Biochemist: The target is a cupin type-2 domain-containing protein from Constantimarinum furrinae.

Target sequence: MFEIKNTIKNTECIGLTMVKLTQEKKYEILLIVLEKGQSFPPHSSLRNTLLIMLEGNVKFNINSERYTLGKNQIFEFPAKINHDVLANGNSKFLIIR

Starting nanobody: QVQLQESGGGSVQAGGSLKLSCAASGRTFSTYIVGWFRQAPGQDREFVATITSGGSPLYADSVKGRFTISRDNAKNTGYLQMNSLKPEDTAVYYCAASLDLLSLLLAEDWYWGQGTQVTVSS

A model of the two together, with the target as the first chain:
């Protein structure tokens, strides 16, 4: 049976919420939901990462550079490089890695 | 591999304080992200707090302002200072370590301790 999943639509922007949407052998897809003003602290990923903005607006800091990301933008960043994220408004984005 | 042992649990009245410790052995502790989770009877494990290798903390909303996570890399030990305790904080508290923050927040592929019981009576 094929099913429509409404996870992205139905996840409210309360604090920091993370939901694994799928896990495959070569990649995973995570939904990240941030309430305005919420942040990820400086950290790195063990894998090269693709970020796809779905809603809202975030400030992404990496290598002492700041990027403002909004709806429908894609941002790639390498493994093992520290970065942080601050939600300028209620935001939803995907992490593929 | 890293091995983790929690300590510092016990019984306390509501409004009281406890400080949990997470002693690590094996690999270099300073490279790991350290986290605390808890599990009450009949419930799934719940994220409590994490501290990156660089010392940046992140807290669950339910404990912000009451709990403080810290680490002492020279002693290979993480800490959770728990103040203003409530009966709903009653749980087994688990220390965890991971090299990846997102994996930590998903409670996946972590090294876990055996847990320490915290009981808060009203």
């Amino acid at each position: 049976m094929f099913e429509i999943k409404n996870t992205i639509k139905n996840t409210e922007c309360i604090g920091l919420t993370m939901v694994k949407l799928t896990q495959e052998k070569k990649y995973e897809i995570l939904l990240i939901v941030l309430e305005k003003g919420q942040s990820f602290p400086p950290h790195s990923s063990l894998r090269n990462t693709l970020l796809i903005m779905l809603e809202g607006n975030v400030k992404f800091n990496i290598n002492s550079e700041r990027y403002t990301l909004g709806k429908n933008q894609i941002f790639e960043f390498p493994a093992k490089i520290n970065h942080d994220v601050l939600a300028n408004g209620n935001s939803k984005f995907l992490i593929i890695r | 591999q890293v091995q983790l042992q929690e300590s510092g649990g016990g019984s306390v009245q509501a409004g009281g304080s406890l400080k949990l410790s997470c002693a690590a052995s094996g690999r270099t502790f300073s490279t790991y992200i350290v986290g605390w989770f808890r599990q009450a009877p009949g419930q799934d494990r719940e994220f409590v707090a994490t501290i990156t290798s660089g010392g940046s903390p992140l807290y669950a909303d339910s404990v912000k302002g009451r709990f403080t996570i810290s680490r002492d890399n020279a002693k290979n030990t993480g800490y959770l200072q728990m103040n203003s305790l409530k009966p709903e904080d009653t749980a087994v508290y688990y220390c965890a370590a991971s090299l990846d923050l997102l994996s930590l927040l998903l409670a996946e592929d972590w090294y876990w301790g055996q847990g320490t019981q915290v009981t808060v009576s009203s």

The structures and binding effects here are all computed estimates, which only experiments could confirm.

With residues numbered sequentially along each chain, what does p.Ser56Asn + p.Leu102Phe do in the binder?

Structural biologist: The modelled interface deteriorates sharply. Originally, Leu102 in CDR3 nestles against the target's Met18, Leu30, Phe40 and Arg97, while Ser56 in CDR2 only grazes target Pro41 and Pro42. The variant has no reliable placement. A rigid ring may be too bulky for that largely hydrophobic patch, but the two swaps aren't separated. The starting design remains our template, the running best on which variants are built.

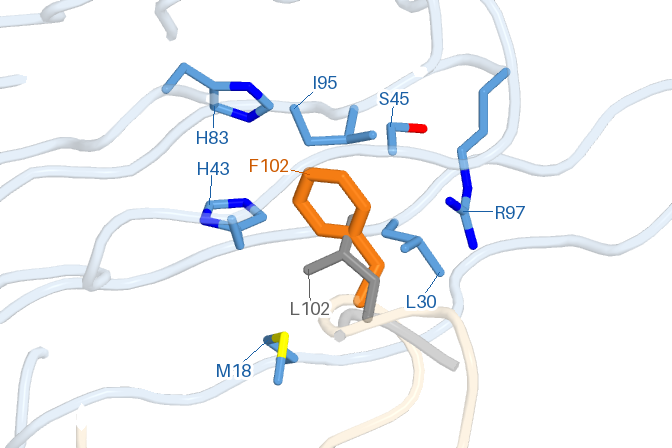
Binder swap p.Leu102Phe, with the old side chain gray, the new one orange, and target residues including Met18, Leu30 and Arg97 blue. The close-ups each come from a single predicted structure, whose polar contacts are dashed; only those that persist from model to model count as bonds in the text.

Biochemist: What about p.Ser103Val, in CDR3?

Structural biologist: It is predicted to be harmful. Ser103 just brushes target Arg97, and with valine the binding arrangement becomes uncertain. A branched, nonpolar side chain may suit this charged neighborhood less well than a small hydroxyl group.

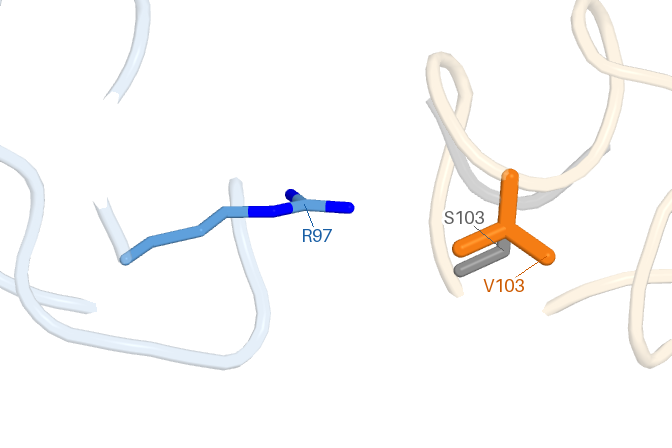
Binder swap p.Ser103Val, with target Arg97.

Biochemist: How does p.Ser56Phe + p.Leu101Lys fare?

Structural biologist: Predicted affinity decreases greatly. In the template, CDR3's Leu101 rests against target Phe40, Pro41 and His43, whereas Ser56 is peripheral. The variant cannot be positioned with confidence. Burying a lysine's charge among those rings would probably be costly, although the much larger side chain at 56 could also interfere.

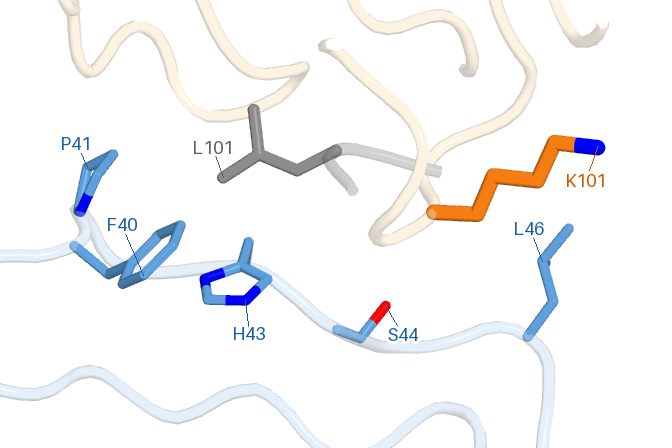
Binder swap p.Leu101Lys laid onto the template's pose, with target Phe40, Pro41 and His43.

Biochemist: And p.Ser103Arg + p.Ala107Gly, both in CDR3?

Structural biologist: The modelled interaction gets stronger, and this becomes the template. Where serine hardly reached the target, Arg103 forms a salt bridge with its Glu28. That plausibly outweighs the nearby positive charges of target Lys20 and Arg97, and binder Leu101's lost contact with target Phe40. Position 107 has no steady contact either way, but glycine could change how the loop bends, so neither swap gets sole credit.

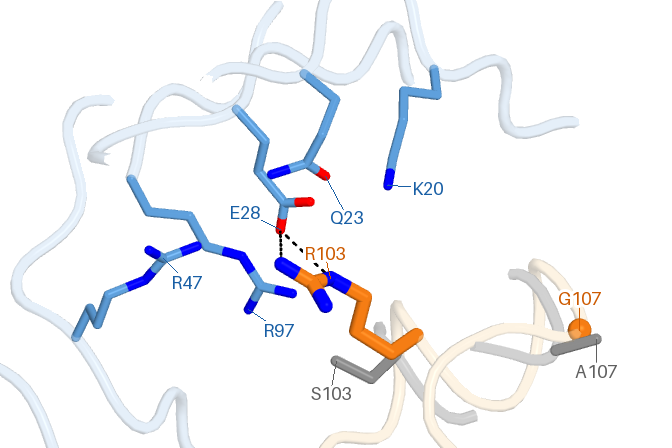
Binder swaps p.Ser103Arg + p.Ala107Gly, with target Lys20, Glu28 and Arg97.

Biochemist: What happens with p.Asp100Glu + p.Leu102Glu?

Structural biologist: That variant is inferior by the score. Glu100 in CDR3 keeps aspartate's salt bridge to target Arg97, and adds packing and a backbone hydrogen bond with target Leu46. Glu102 retains leucine's neighbors while hydrogen bonding to target His43 and also pairing with Arg97. These gains don't explain the decline. Perhaps stripping water from a carboxylate beside hydrophobic residues costs more than the new bonds repay.

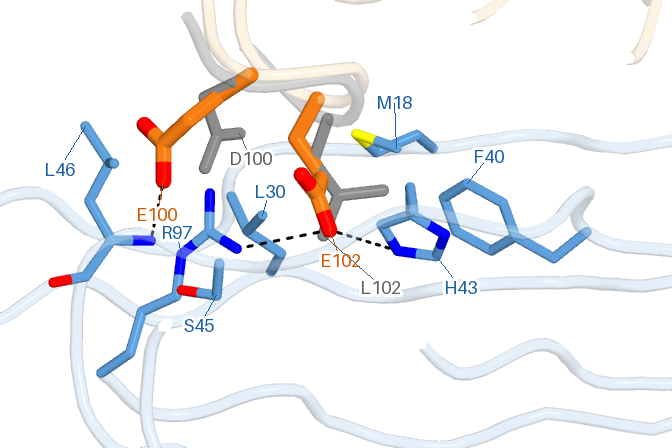
Binder swaps p.Asp100Glu + p.Leu102Glu, with target Phe40, His43, Leu46 and Arg97.

Biochemist: What is the effect of p.Leu104Phe?

Structural biologist: It is predicted to be harmless, with no real gain, so the template keeps leucine. Although position 104 lies among CDR3's contact residues, neither side chain steadily touches the target, which probably explains why the ring is tolerated.

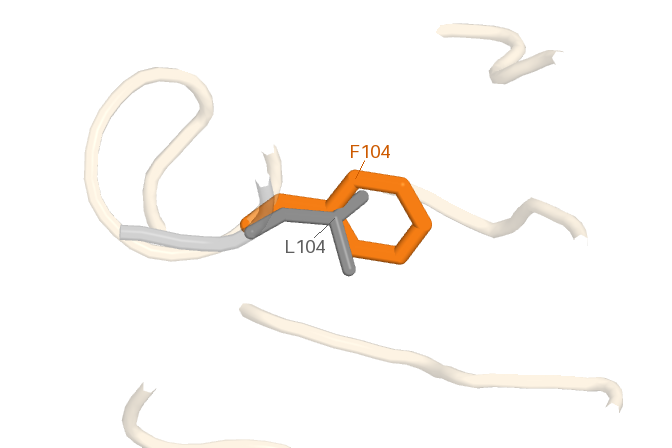
Binder swap p.Leu104Phe, with no target residue near enough to draw.

Biochemist: And the same exchange next door, p.Leu105Phe + p.Leu106Phe?

Structural biologist: The modelled interaction gets much weaker. Both leucines lie against target Met18, and Leu106 also meets target Leu30. With the phenylalanines, no dependable binding geometry emerges. This strand surface seems to require a particular shape as well as hydrophobicity, though either ring could be responsible.

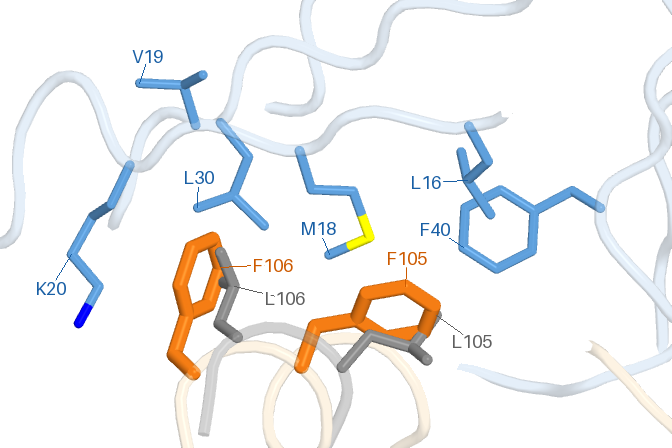
Binder swaps p.Leu105Phe + p.Leu106Phe, with target Met18, Leu30 and Phe40.

Biochemist: How about p.Leu101Phe by itself?

Structural biologist: Predicted affinity decreases. The template's Leu101 contacts target Pro41 and His43; phenylalanine keeps both and reaches Phe40 too. Binder Arg103 also no longer sits near the like charge of target Lys20. Both changes look favorable, so the contacts leave this result unexplained. Leucine may simply fit the space more comfortably.

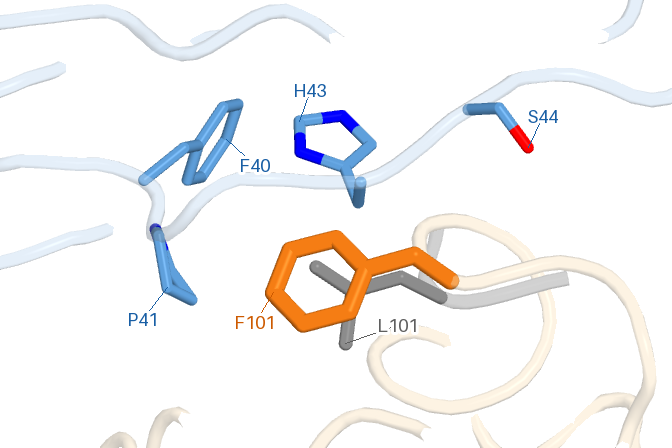
Binder swap p.Leu101Phe, with target Phe40, Pro41 and His43.

Biochemist: What comes of p.Leu101Gln + p.Leu106Val?

Structural biologist: The pair is predicted to be very harmful. Leu101 had covered target Pro41 and His43, and Leu106 target Met18 and Leu30, but the variant's placement is too uncertain to assign contacts. Glutamine adds polarity and valine shortens the reach, so either or both could undermine hydrophobic packing.

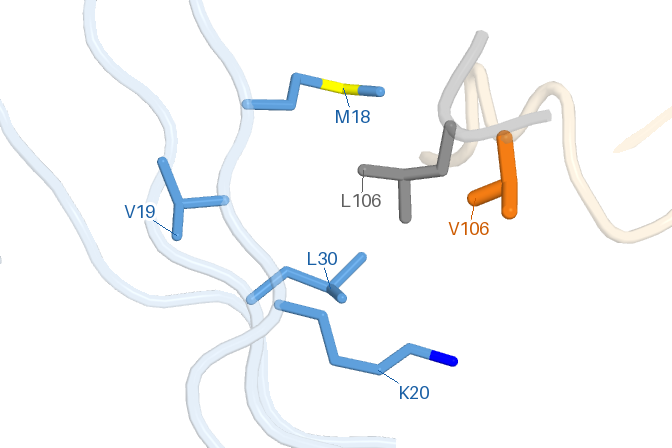
Binder swap p.Leu106Val laid onto the template's pose, with target Met18, Lys20 and Leu30.

Biochemist: Where does p.Leu102Glu + p.Arg103Ser land?

Structural biologist: It is inferior to the template by the score. Glu102 again bonds with target His43 and Arg97, while returning to Ser103 gives up the salt bridge to target Glu28. Both variants carrying Glu102 fall behind, consistent with a preference for leucine there, but each includes another swap that could contribute.

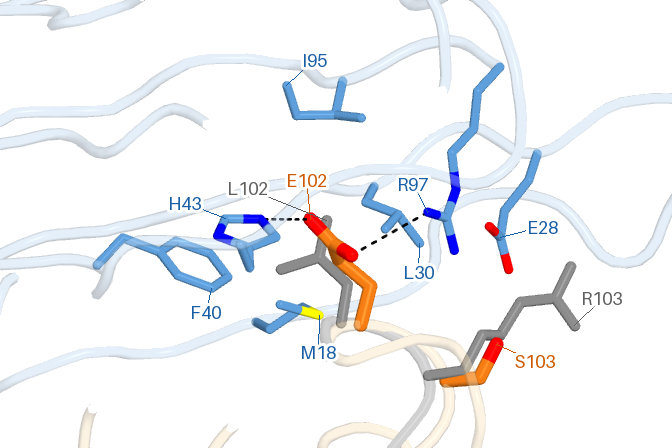
Binder swaps p.Leu102Glu + p.Arg103Ser, with target Glu28, Phe40, His43 and Arg97.

Biochemist: Over in CDR2, what does p.Leu58Met do?

Structural biologist: Predicted affinity increases, and Met58 joins the template. Just before the swap, Leu58 touches only Pro41 on the target; methionine holds that contact and extends to Leu16 as well. Its longer, flexible, nonpolar chain seems well suited to spanning the two.

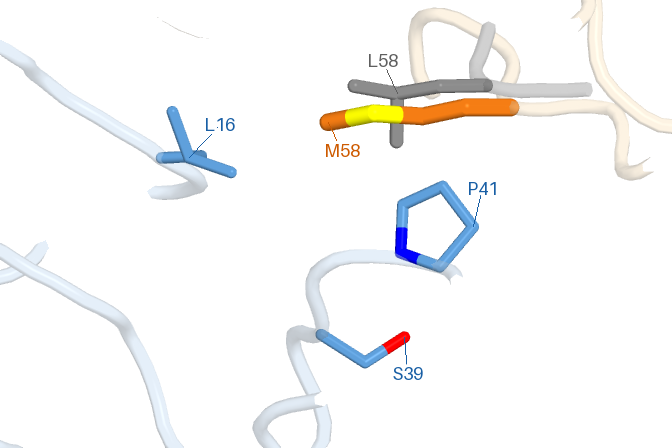
Binder swap p.Leu58Met, with target Leu16, Ser39 and Pro41.

Biochemist: How does p.Leu104Phe behave on this template?

Structural biologist: The modelled interface is essentially unchanged. Once more, neither leucine nor phenylalanine finds a lasting partner on the target, and the swap is not carried forward.

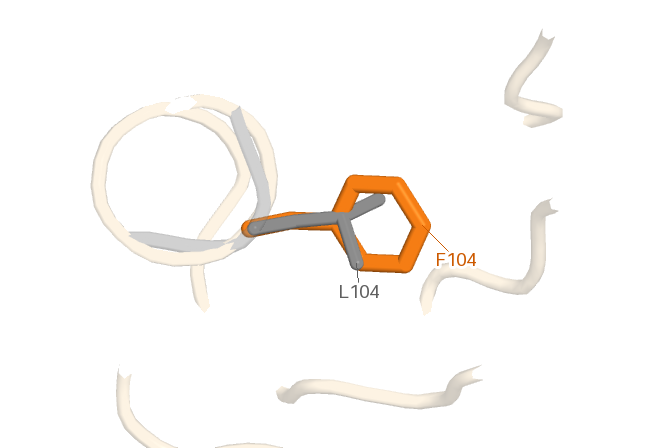
Binder swap p.Leu104Phe, with no target residue within drawing range.

Biochemist: And p.Thr52Gln, in CDR2?

Structural biologist: By the score, it is far inferior. Thr52 only skims target Pro41 and Pro42. Glutamine hydrogen bonds to the Pro42 backbone and leans on target His43. Meanwhile, binder Leu101 trades target Pro41 for Phe40, and binder Arg103 comes near the like charge of target Arg47. My inference is that the larger side chain shifts the binder's seating, at a cost that its hydrogen bond cannot cover.

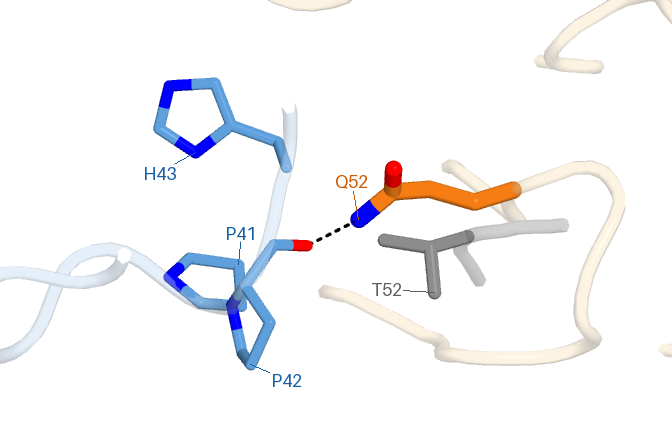
Binder swap p.Thr52Gln, with target Pro41, Pro42 and His43.

Biochemist: What about p.Ile33Val, in CDR1?

Structural biologist: Predicted affinity stays about level. Neither residue makes a persistent target contact, and trimming a carbon from this branched side chain appears to matter little. The template retains Ile33.

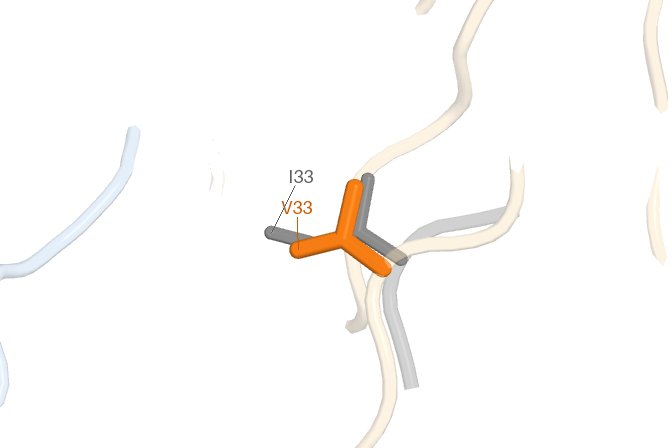
Binder swap p.Ile33Val, with no target residue close enough to show.

Biochemist: What follows from p.Asp100Lys + p.Arg103His?

Structural biologist: The modelled interface deteriorates severely. The template pairs Asp100 with target Arg97 and Arg103 with target Glu28, whereas the variant has no trustworthy bound arrangement. Lysine would set a positive charge against Arg97, and histidine, shorter and mostly neutral, is a poor substitute for arginine. Both salt bridges are probably compromised, though I can't apportion the damage.

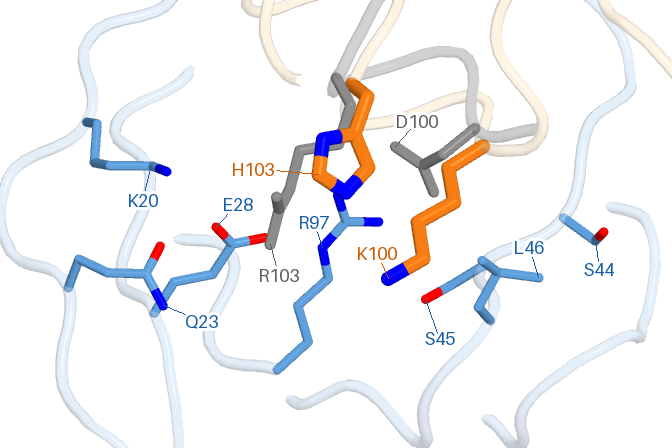
Binder swaps p.Asp100Lys + p.Arg103His laid onto the template's pose, with target Glu28, Leu46 and Arg97.

Biochemist: How does p.Thr52Leu + p.Leu99Tyr turn out?

Structural biologist: There is a large decrease in predicted affinity. Thr52 sits lightly against target Pro41 and Pro42, as CDR3's Leu99 does against target Leu46. With both enlarged, it is unclear where the binder sits. Together with the glutamine result, this suggests limited room at 52, although the tyrosine may share the blame.

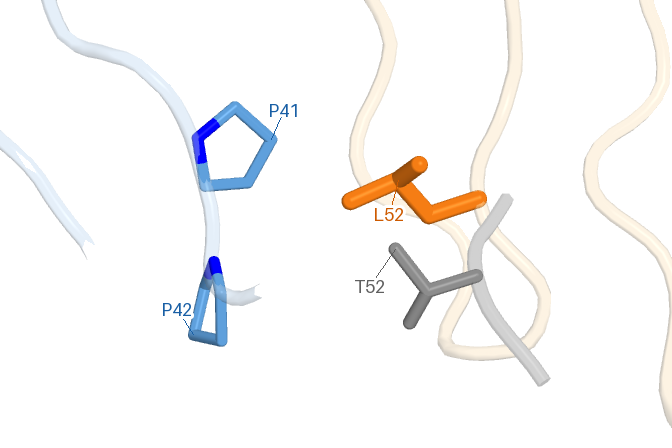
Binder swap p.Thr52Leu, with target Pro41 and Pro42.

Biochemist: And p.Asp109Pro + p.Trp110Asp, further along CDR3?

Structural biologist: The pair is predicted to be helpful and enters the template. Neither position steadily contacts the target, before or after. Elsewhere, binder Leu99 settles against target Leu46, Arg103 gains a hydrogen bond to target Gln23, and binder Glu108 is no longer near the like charge of target Glu28. Binder Met58 does lose target Leu16. The benefit looks indirect, perhaps from a reshaped or stiffer loop, and can't be assigned to either swap alone.

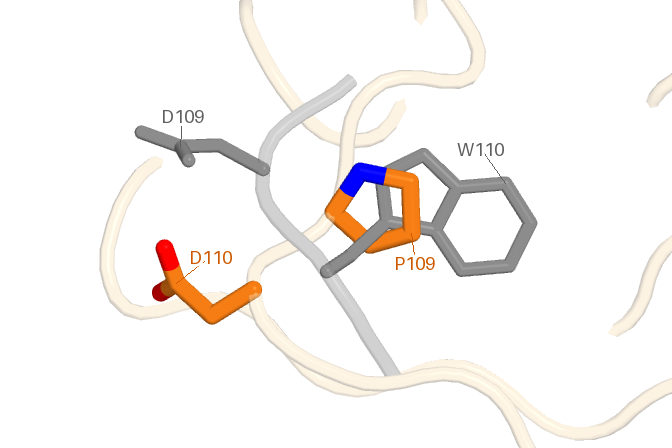
Binder swaps p.Asp109Pro + p.Trp110Asp, with no target residue near enough to appear.

Biochemist: Which design is best overall?

Structural biologist: That one, carrying p.Leu58Met + p.Ser103Arg + p.Ala107Gly + p.Asp109Pro + p.Trp110Asp. It is far superior to the starting nanobody by the score, and its interface is predicted with confidence.

Final sequence: QVQLQESGGGSVQAGGSLKLSCAASGRTFSTYIVGWFRQAPGQDREFVATITSGGSPMYADSVKGRFTISRDNAKNTGYLQMNSLKPEDTAVYYCAASLDLLRLLLGEPDYWGQGTQVTVSS

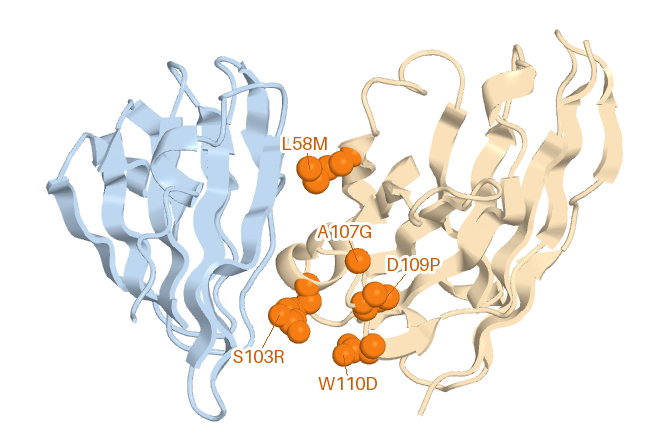
The whole final complex, with the target pale blue, the binder pale orange, and side chains that differ from the start as orange spheres.

Biochemist: So what does this target want from a binder?

Structural biologist: The predictions favor a core of CDR3 leucines. Leu101 lies on target Pro41 and His43, while Leu102, Leu105 and Leu106 together cover target Met18, Leu30 and Phe40. Every variant that alters one of them falls behind, though only phenylalanine at 101 is examined alone. Beside that core, Leu99 meets target Leu46, and methionine is preferred to leucine at 58, next to target Pro41.

They also favor complementary charges at the rim: Asp100 facing target Arg97, Arg103 reaching target Glu28 and Gln23, and Glu108, which is never varied, facing target Lys20. Gly107, Pro109 and Asp110 arrive in favorable pairs and may support the loop's shape, while the swaps at 33 and 104 make little difference.

The predictions argue against aromatic, polar or shorter replacements in the leucine core, against disrupting the rim's charge pairs, and against enlarging Thr52. They favor keeping a close hydrophobic fit over adding hydrogen bonds that may disturb it.